# Interface replacements in an antibody Fv against a YlmC/YmxH sporulation protein

The target was a YlmC/YmxH family sporulation protein from Bacilli, or possibly one domain of it: MVTLSELQTKEVIIISDGKRVGHISDLEIDPIRGRITALIVYLREKNGLFGKADELIIYWDQIVTIGIDVILVRDANGQRLLID

The starting Fv, with its heavy chain (HC) and light chain (LC) each numbered sequentially, was: VH: EVQLVQSGAEVKKPGASVKVSCKASGYTFTDYLMHWVRQAPGQGLEWIGGIGPFLGNAYYRRKFQGRVTMTADTSTSTVYMELSSLRSEDTAVYYCARLAVTSRTYLFYLDYWGQGTLVTVSS VL: DVQVTQSPSSLSASVGDRVTITCRSSQSLENEDGYSSLSWYLHKPGKAPQLLIYDVSNRASGVPDRFSGSGSGTDFTLTISSLQPEDFATYYCLQSYFEPYTFGQGTKVEIK

All structures and binding effects reported here were computed, and none was measured.

## The light-chain edge and the heavy-chain loops

The first mutant changed LC aspartate 33 to glutamine, and computed against the incumbent, at this stage the starting design, it was strongly negative for binding. In CDR-L1, Asp33 had formed a salt bridge with target Arg20, whereas the mutant could not be placed reliably on the target. Glutamine is polar but uncharged, and longer than aspartate, which suggested that the site depended on a closely positioned negative charge.

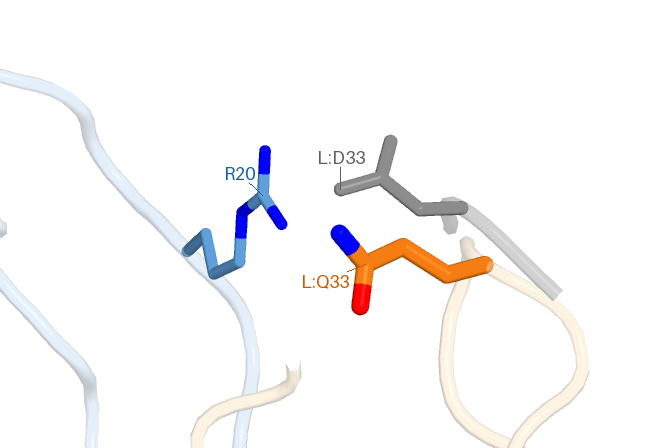
LC aspartate 33 to glutamine beside target Arg20, with the old side chain gray, the new one orange and the target residue blue. Only one of the repeated predictions is pictured each time, with dashes for its possible hydrogen bonds; the text follows the consensus of the predictions, so the two can differ.

For HC serine 103 to tyrosine together with HC tyrosine 106 to asparagine, the prediction was weaker binding than the incumbent's. Both positions lay in CDR-H3, where Ser103 had only grazed target Asp69, while Tyr106 had rested against target Glu11, Ile13, Arg20 and Val70. No dependable pose emerged. Loss of the broad ring surface was a plausible cause, though added bulk at 103 could have contributed.

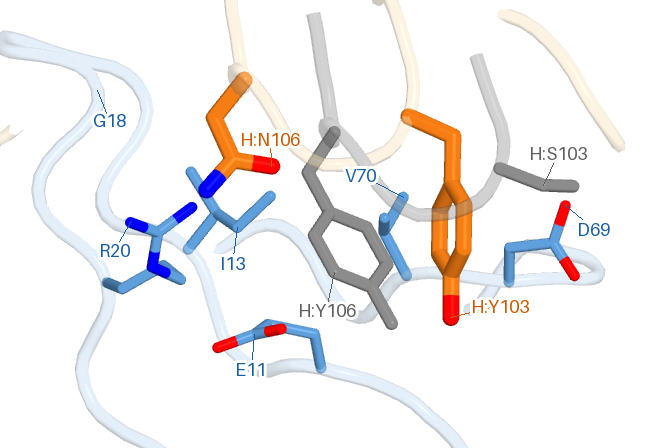
HC serine 103 to tyrosine and tyrosine 106 to asparagine, with target Glu11, Ile13, Arg20, Asp69 and Val70.

For binding to the target, HC glycine 52 to valine with LC aspartate 33 to tryptophan was predicted to be very harmful. Gly52, in CDR-H2, had brushed target Val64 and Thr65, and a branched side chain may have crowded them. Tryptophan meanwhile removed the charge paired with target Arg20. The mutant had no reliable pose, and the two effects could not be separated.

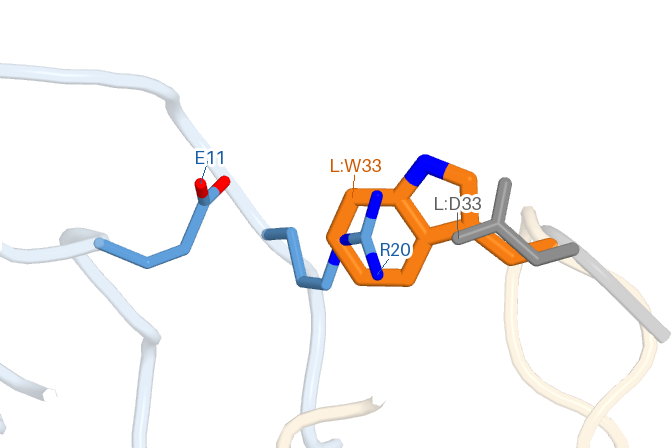
LC aspartate 33 to tryptophan, laid onto the earlier pose, with target Glu11 and Arg20.

Relative to the incumbent, HC tyrosine 106 to phenylalanine with LC aspartate 33 to asparagine made the Fv a far poorer predicted binder. Both replacements roughly preserved shape, yet the complex could not be modelled with confidence. Phenylalanine retained a ring for packing, whereas asparagine could form no salt bridge with target Arg20, so the lost charge seemed the likelier cause.

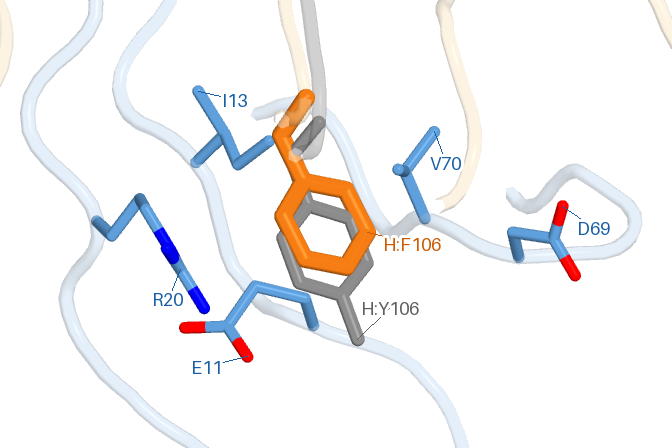
HC tyrosine 106 to phenylalanine among target Glu11, Ile13, Arg20, Asp69 and Val70.

Predicted affinity following HC glycine 52 to arginine fell far below that of the incumbent. Glycine had lain just within reach of target Val64 and Thr65, and with arginine no credible arrangement was found. Because this replacement came alone, it suggested that CDR-H2 approached the target's strand too closely to admit a long, charged side chain.

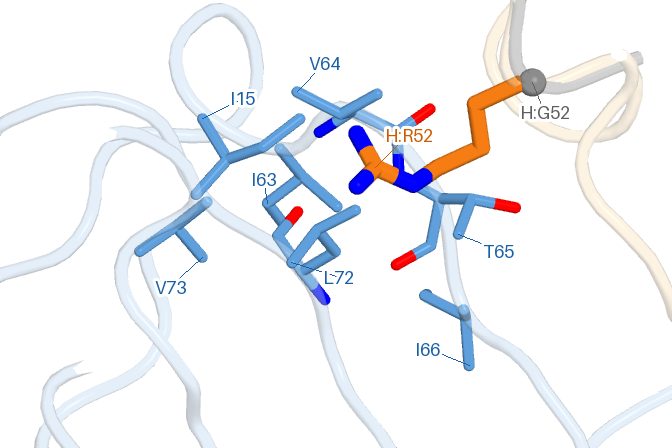
HC glycine 52 to arginine, laid onto the earlier pose, with target residues including Val64, Thr65 and Leu72.

Computed against the incumbent, HC tyrosine 106 to leucine was about flat for binding and was not retained. Leucine kept the packing against target Glu11, Ile13 and Arg20 but lost Val70. Elsewhere, HC Asn57 gained packing with target Ile63, and HC Thr105 a backbone hydrogen bond to target Arg20. An aliphatic side chain thus appeared adequate, perhaps helped by these adjustments.

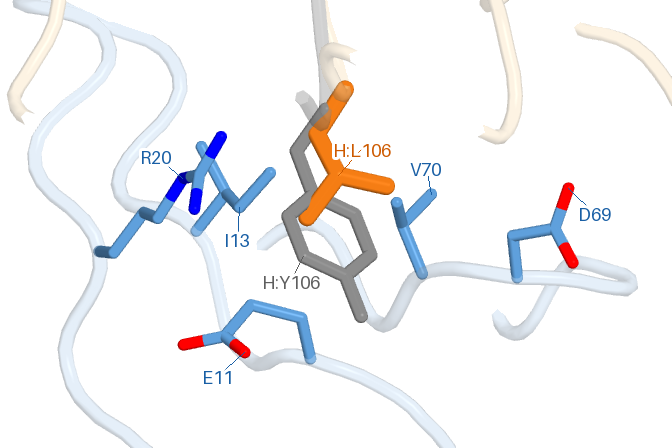
HC tyrosine 106 to leucine among target Glu11, Ile13, Arg20, Asp69 and Val70.

## The hydrophobic face of the target's strands

For HC valine 101 to leucine combined with HC arginine 104 to lysine, the prediction was improved binding, and this mutant became the incumbent. Within CDR-H3, Leu101 lay against target Val70 as valine had, and neither residue at 104 touched the target consistently. Packing was lost between HC Asp31 and target Ile68, and between HC Phe108 and target Ile13. The contacts did not explain the gain, and neither replacement could be credited alone.

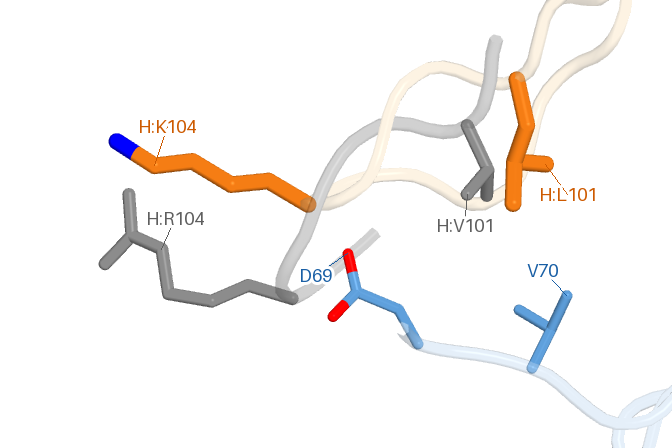
HC valine 101 to leucine and arginine 104 to lysine, with target Asp69 and Val70.

HC tyrosine 59 to threonine with HC phenylalanine 108 to leucine was predicted to be very harmful to binding. In the incumbent, Tyr59 of CDR-H2 had covered target Ile15, Val64 and Arg74, and Phe108 of CDR-H3 had met target Ile15 and Leu72. The mutant gave no trustworthy pose. Exchanging both rings for smaller groups probably left the nonpolar surface around Ile15 poorly covered.

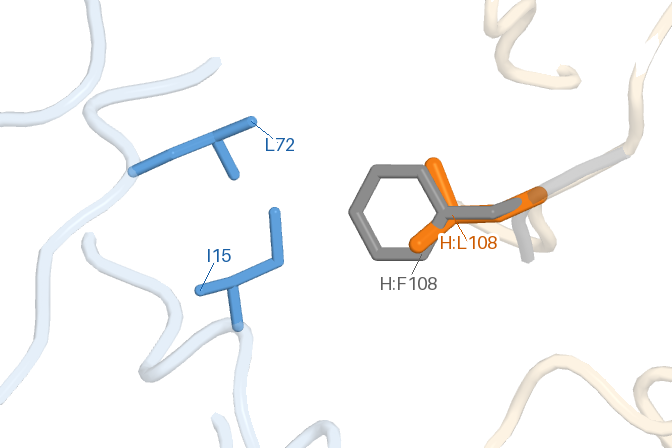
HC phenylalanine 108 to leucine, laid onto the earlier pose, with target Ile15 and Leu72.

Relative to the incumbent, HC tyrosine 59 to histidine with LC tyrosine 101 to proline gave a far poorer predicted binder. Its placement was uncertain. Histidine offered a smaller, more polar ring to target Ile15, Val64 and Arg74. LC Tyr101 had only skimmed target Ile15, but proline restricts the backbone and may have distorted CDR-L3.

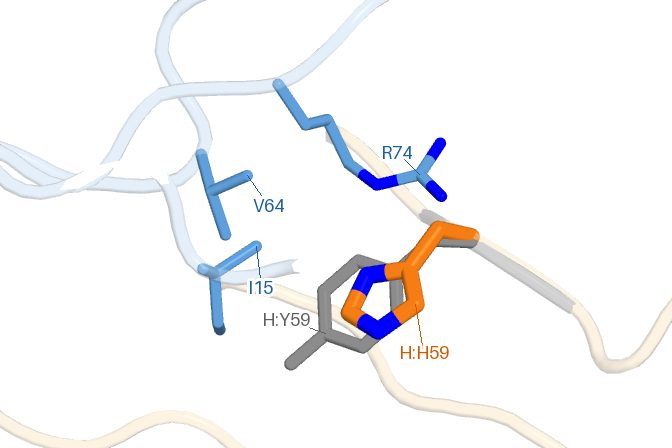
HC tyrosine 59 to histidine, laid onto the earlier pose, with target Ile15, Val64 and Arg74.

Modelled affinity following LC aspartate 33 to asparagine and LC tyrosine 101 to valine decreased steeply from the incumbent's. The original residues had supplied the salt bridge to target Arg20 and a marginal contact with target Ile15, respectively, and the mutant adopted no convincing pose. Loss of the charge was again a likely explanation, although Tyr101 might also have supported its loop.

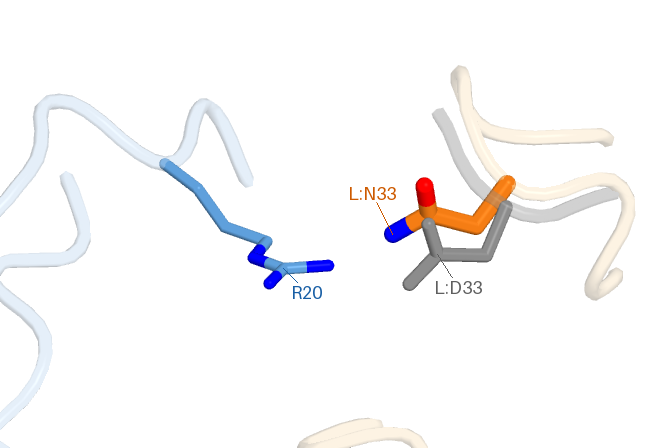
LC aspartate 33 to asparagine, laid onto the earlier pose, with target Arg20.

Computed against the incumbent, HC tyrosine 106 to asparagine with LC phenylalanine 98 to glutamine was negative for binding. Asn106 touched target Ile13, Gly18 and Arg20 but no longer reached Glu11 or Val70. In CDR-L3, Phe98 had leaned on target Asp17, whereas Gln98 scarcely met target Ser16. Both replacements traded an aromatic surface for a polar amide, which probably loosened the packing.

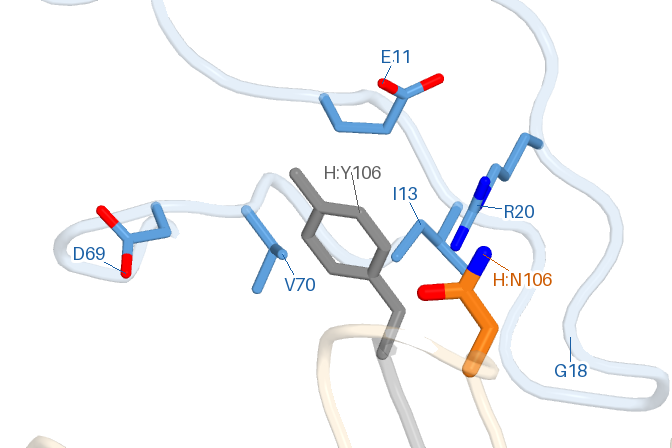
HC tyrosine 106 to asparagine among target Glu11, Ile13, Gly18, Arg20 and Val70.

For HC leucine 33 to phenylalanine with HC tyrosine 106 to aspartate, the prediction was greatly weakened binding. Leu33 of CDR-H1 had fitted against target Val64, Thr65 and Leu72, where a ring may have been too large. Aspartate would have put a negative charge where Tyr106 had met target Glu11 and the nonpolar Ile13 and Val70. Without a reliable pose, both explanations remained tentative.

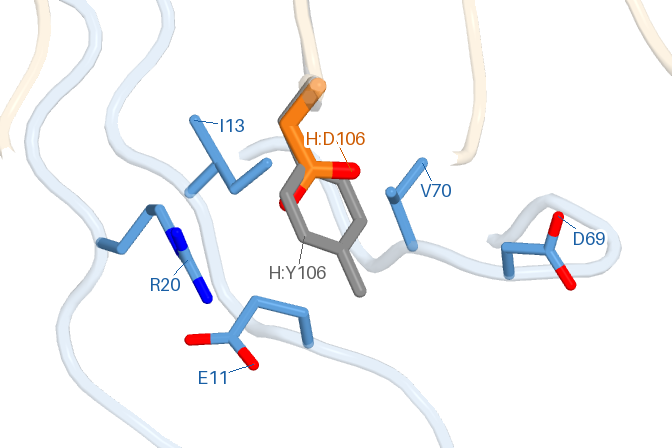
HC tyrosine 106 to aspartate, laid onto the earlier pose, with target Glu11, Ile13, Arg20, Asp69 and Val70.

For binding to the target, HC alanine 58 to proline with HC leucine 101 to phenylalanine was predicted to be harmful. Pro58 brushed target Arg74, where alanine had made no steady contact. Phe101 added target Ile13 and Asp69 to the existing Val70 contact, but HC Tyr106 lost target Val70 and HC Phe108 lost target Ile15. The larger ring may have displaced its neighbors, although an effect of proline on CDR-H2 could not be excluded.

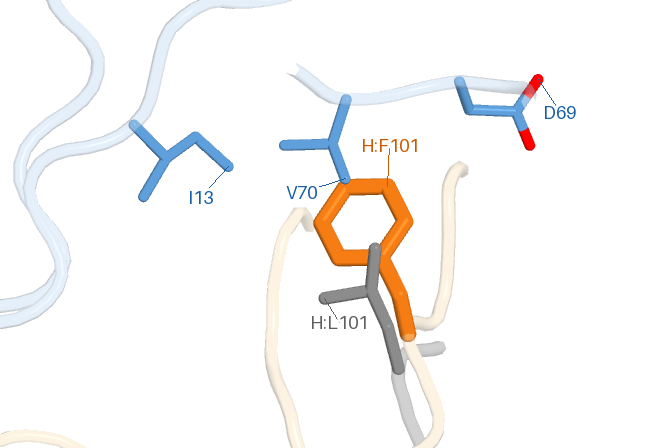
HC leucine 101 to phenylalanine with target Ile13, Asp69 and Val70.

## The CDR-H2 flank and the polar rim

Relative to the incumbent, HC asparagine 57 to phenylalanine made the Fv a better predicted binder, and the replacement was carried forward. Asn57 had touched target Asp61 and hydrogen-bonded to the backbone of target Ile63. Phe57 instead spread across target Gln62, Ile63, Val64, Arg74 and Ala76. This wider coverage apparently outweighed the loss of that bond, and of the packing of HC Phe54 on target Ile66 and HC Tyr59 on target Val64.

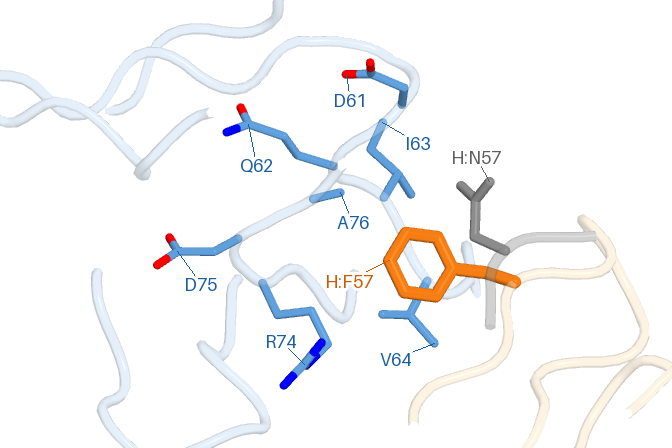
HC asparagine 57 to phenylalanine with target Asp61, Gln62, Ile63, Val64, Arg74 and Ala76.

Predicted affinity following HC phenylalanine 57 to lysine and LC tyrosine 97 to arginine increased, making this mutant the incumbent. Lys57 kept only target Val64 from the ring's contacts but hydrogen-bonded to the backbone of target Asp61. In CDR-L3, Arg97 exchanged tyrosine's packing on target Gly18 for a hydrogen bond to the backbone of target Asp17. HC Tyr59 and Phe108 also gained packing on target Ile15 and Ile13, respectively. Positive charges near the two aspartates may have helped, but neither replacement was tested alone.

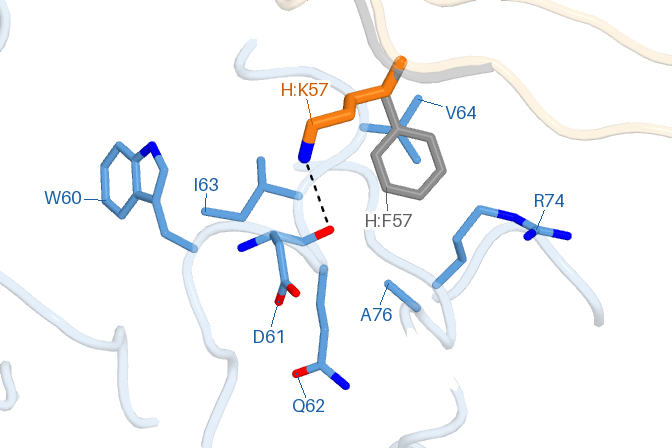
HC phenylalanine 57 to lysine with target residues including Asp61, Ile63, Val64 and Arg74.

Computed against this incumbent, HC phenylalanine 108 to tryptophan with LC aspartate 33 to tyrosine was strongly negative for binding. Phe108 had nestled among target Ile13, Ile15 and Leu72, and the mutant could not be positioned with confidence. The indole may have been too bulky, but removal of the salt bridge to target Arg20 could have sufficed.

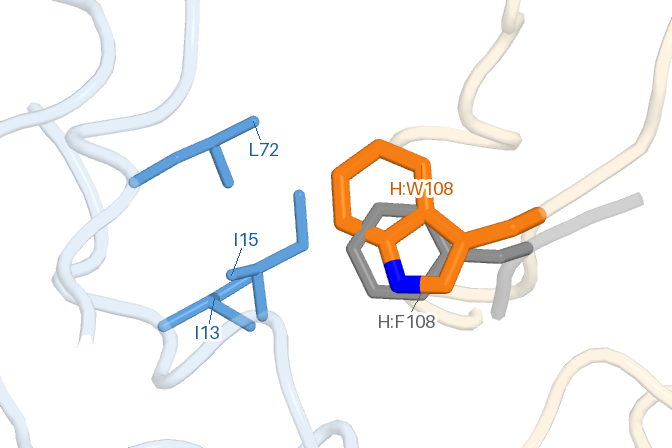
HC phenylalanine 108 to tryptophan with target Ile13, Ile15 and Leu72.

For LC glutamate 99 to aspartate, the prediction was much weaker binding than the incumbent's. This CDR-L3 position kept both its packing and its backbone-to-backbone hydrogen bond with target Ser16, but lost its salt bridge with target Arg74. A new main-chain hydrogen bond between LC Arg97 and target Gly18 did not compensate. Aspartate carries the same charge but is one methylene shorter, so reach appeared to be decisive.

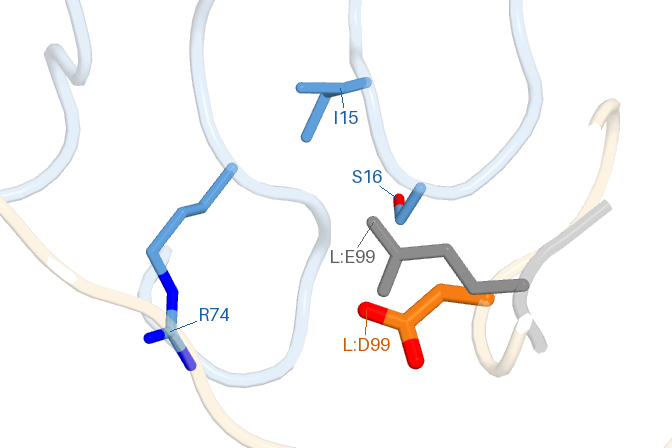
LC glutamate 99 to aspartate with target Ile15, Ser16 and Arg74.

For binding to the target, LC glutamate 32 to aspartate was predicted to be essentially inconsequential, and the incumbent stood. Glu32 of CDR-L1 had formed a salt bridge with target Lys19, whereas Asp32 made no persistent contact. LC Arg97 again gained the main-chain bond to target Gly18. Either the Lys19 bridge contributed little, or the new bond offset its loss.

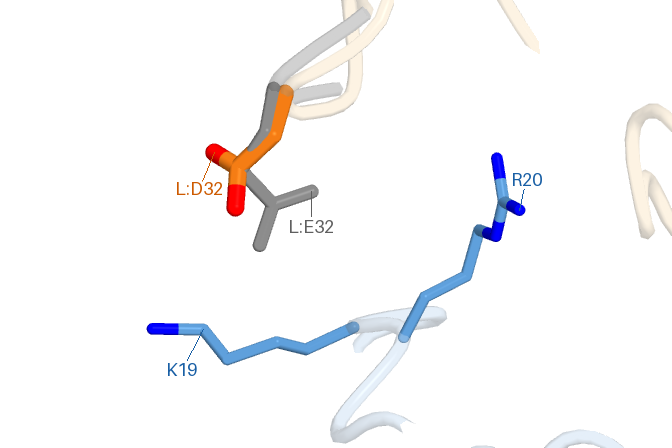
LC glutamate 32 to aspartate with target Lys19 and Arg20.

## The interface as a whole

The best design overall differed from the start by HC Lys57, Leu101 and Lys104 and by LC Arg97. It was predicted to bind far better than the starting Fv, and its interface was modelled with moderate confidence.

Its sequence was: VH: EVQLVQSGAEVKKPGASVKVSCKASGYTFTDYLMHWVRQAPGQGLEWIGGIGPFLGKAYYRRKFQGRVTMTADTSTSTVYMELSSLRSEDTAVYYCARLALTSKTYLFYLDYWGQGTLVTVSS VL: DVQVTQSPSSLSASVGDRVTITCRSSQSLENEDGYSSLSWYLHKPGKAPQLLIYDVSNRASGVPDRFSGSGSGTDFTLTISSLQPEDFATYYCLQSRFEPYTFGQGTKVEIK

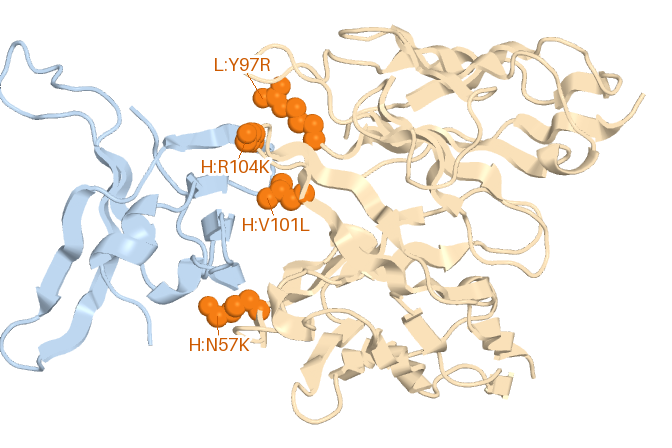
The final complex, with the target pale blue, the binder pale orange and the side chains that differ from the start as orange spheres.

The predictions favored a hydrophobic heavy-chain surface bordered by precisely placed light-chain acids. The clearest preferences were for aspartate at LC 33, facing target Arg20, and for glutamate at LC 99, long enough to reach target Arg74. The bridge from LC 32 to target Lys19 appeared dispensable.

Against the target's strands, the favored design placed leucines at HC 33 and 101 and aromatic rings at HC 59, 106 and 108, covering target Ile13, Ile15, Val64, Val70 and Leu72. Leucine served about equally well at HC 106. At HC 57, phenylalanine was preferred to asparagine, and lysine did better still when accompanied by arginine at LC 97.

The predictions argued most directly against removing the charge at LC 33, shortening LC 99 and placing arginine at HC 52, where glycine remained the preferred residue. On the less certain evidence of paired replacements, they also disfavored small polar residues at HC 106, smaller side chains at HC 59 and 108, and bulkier rings at HC 33, 101 and 108.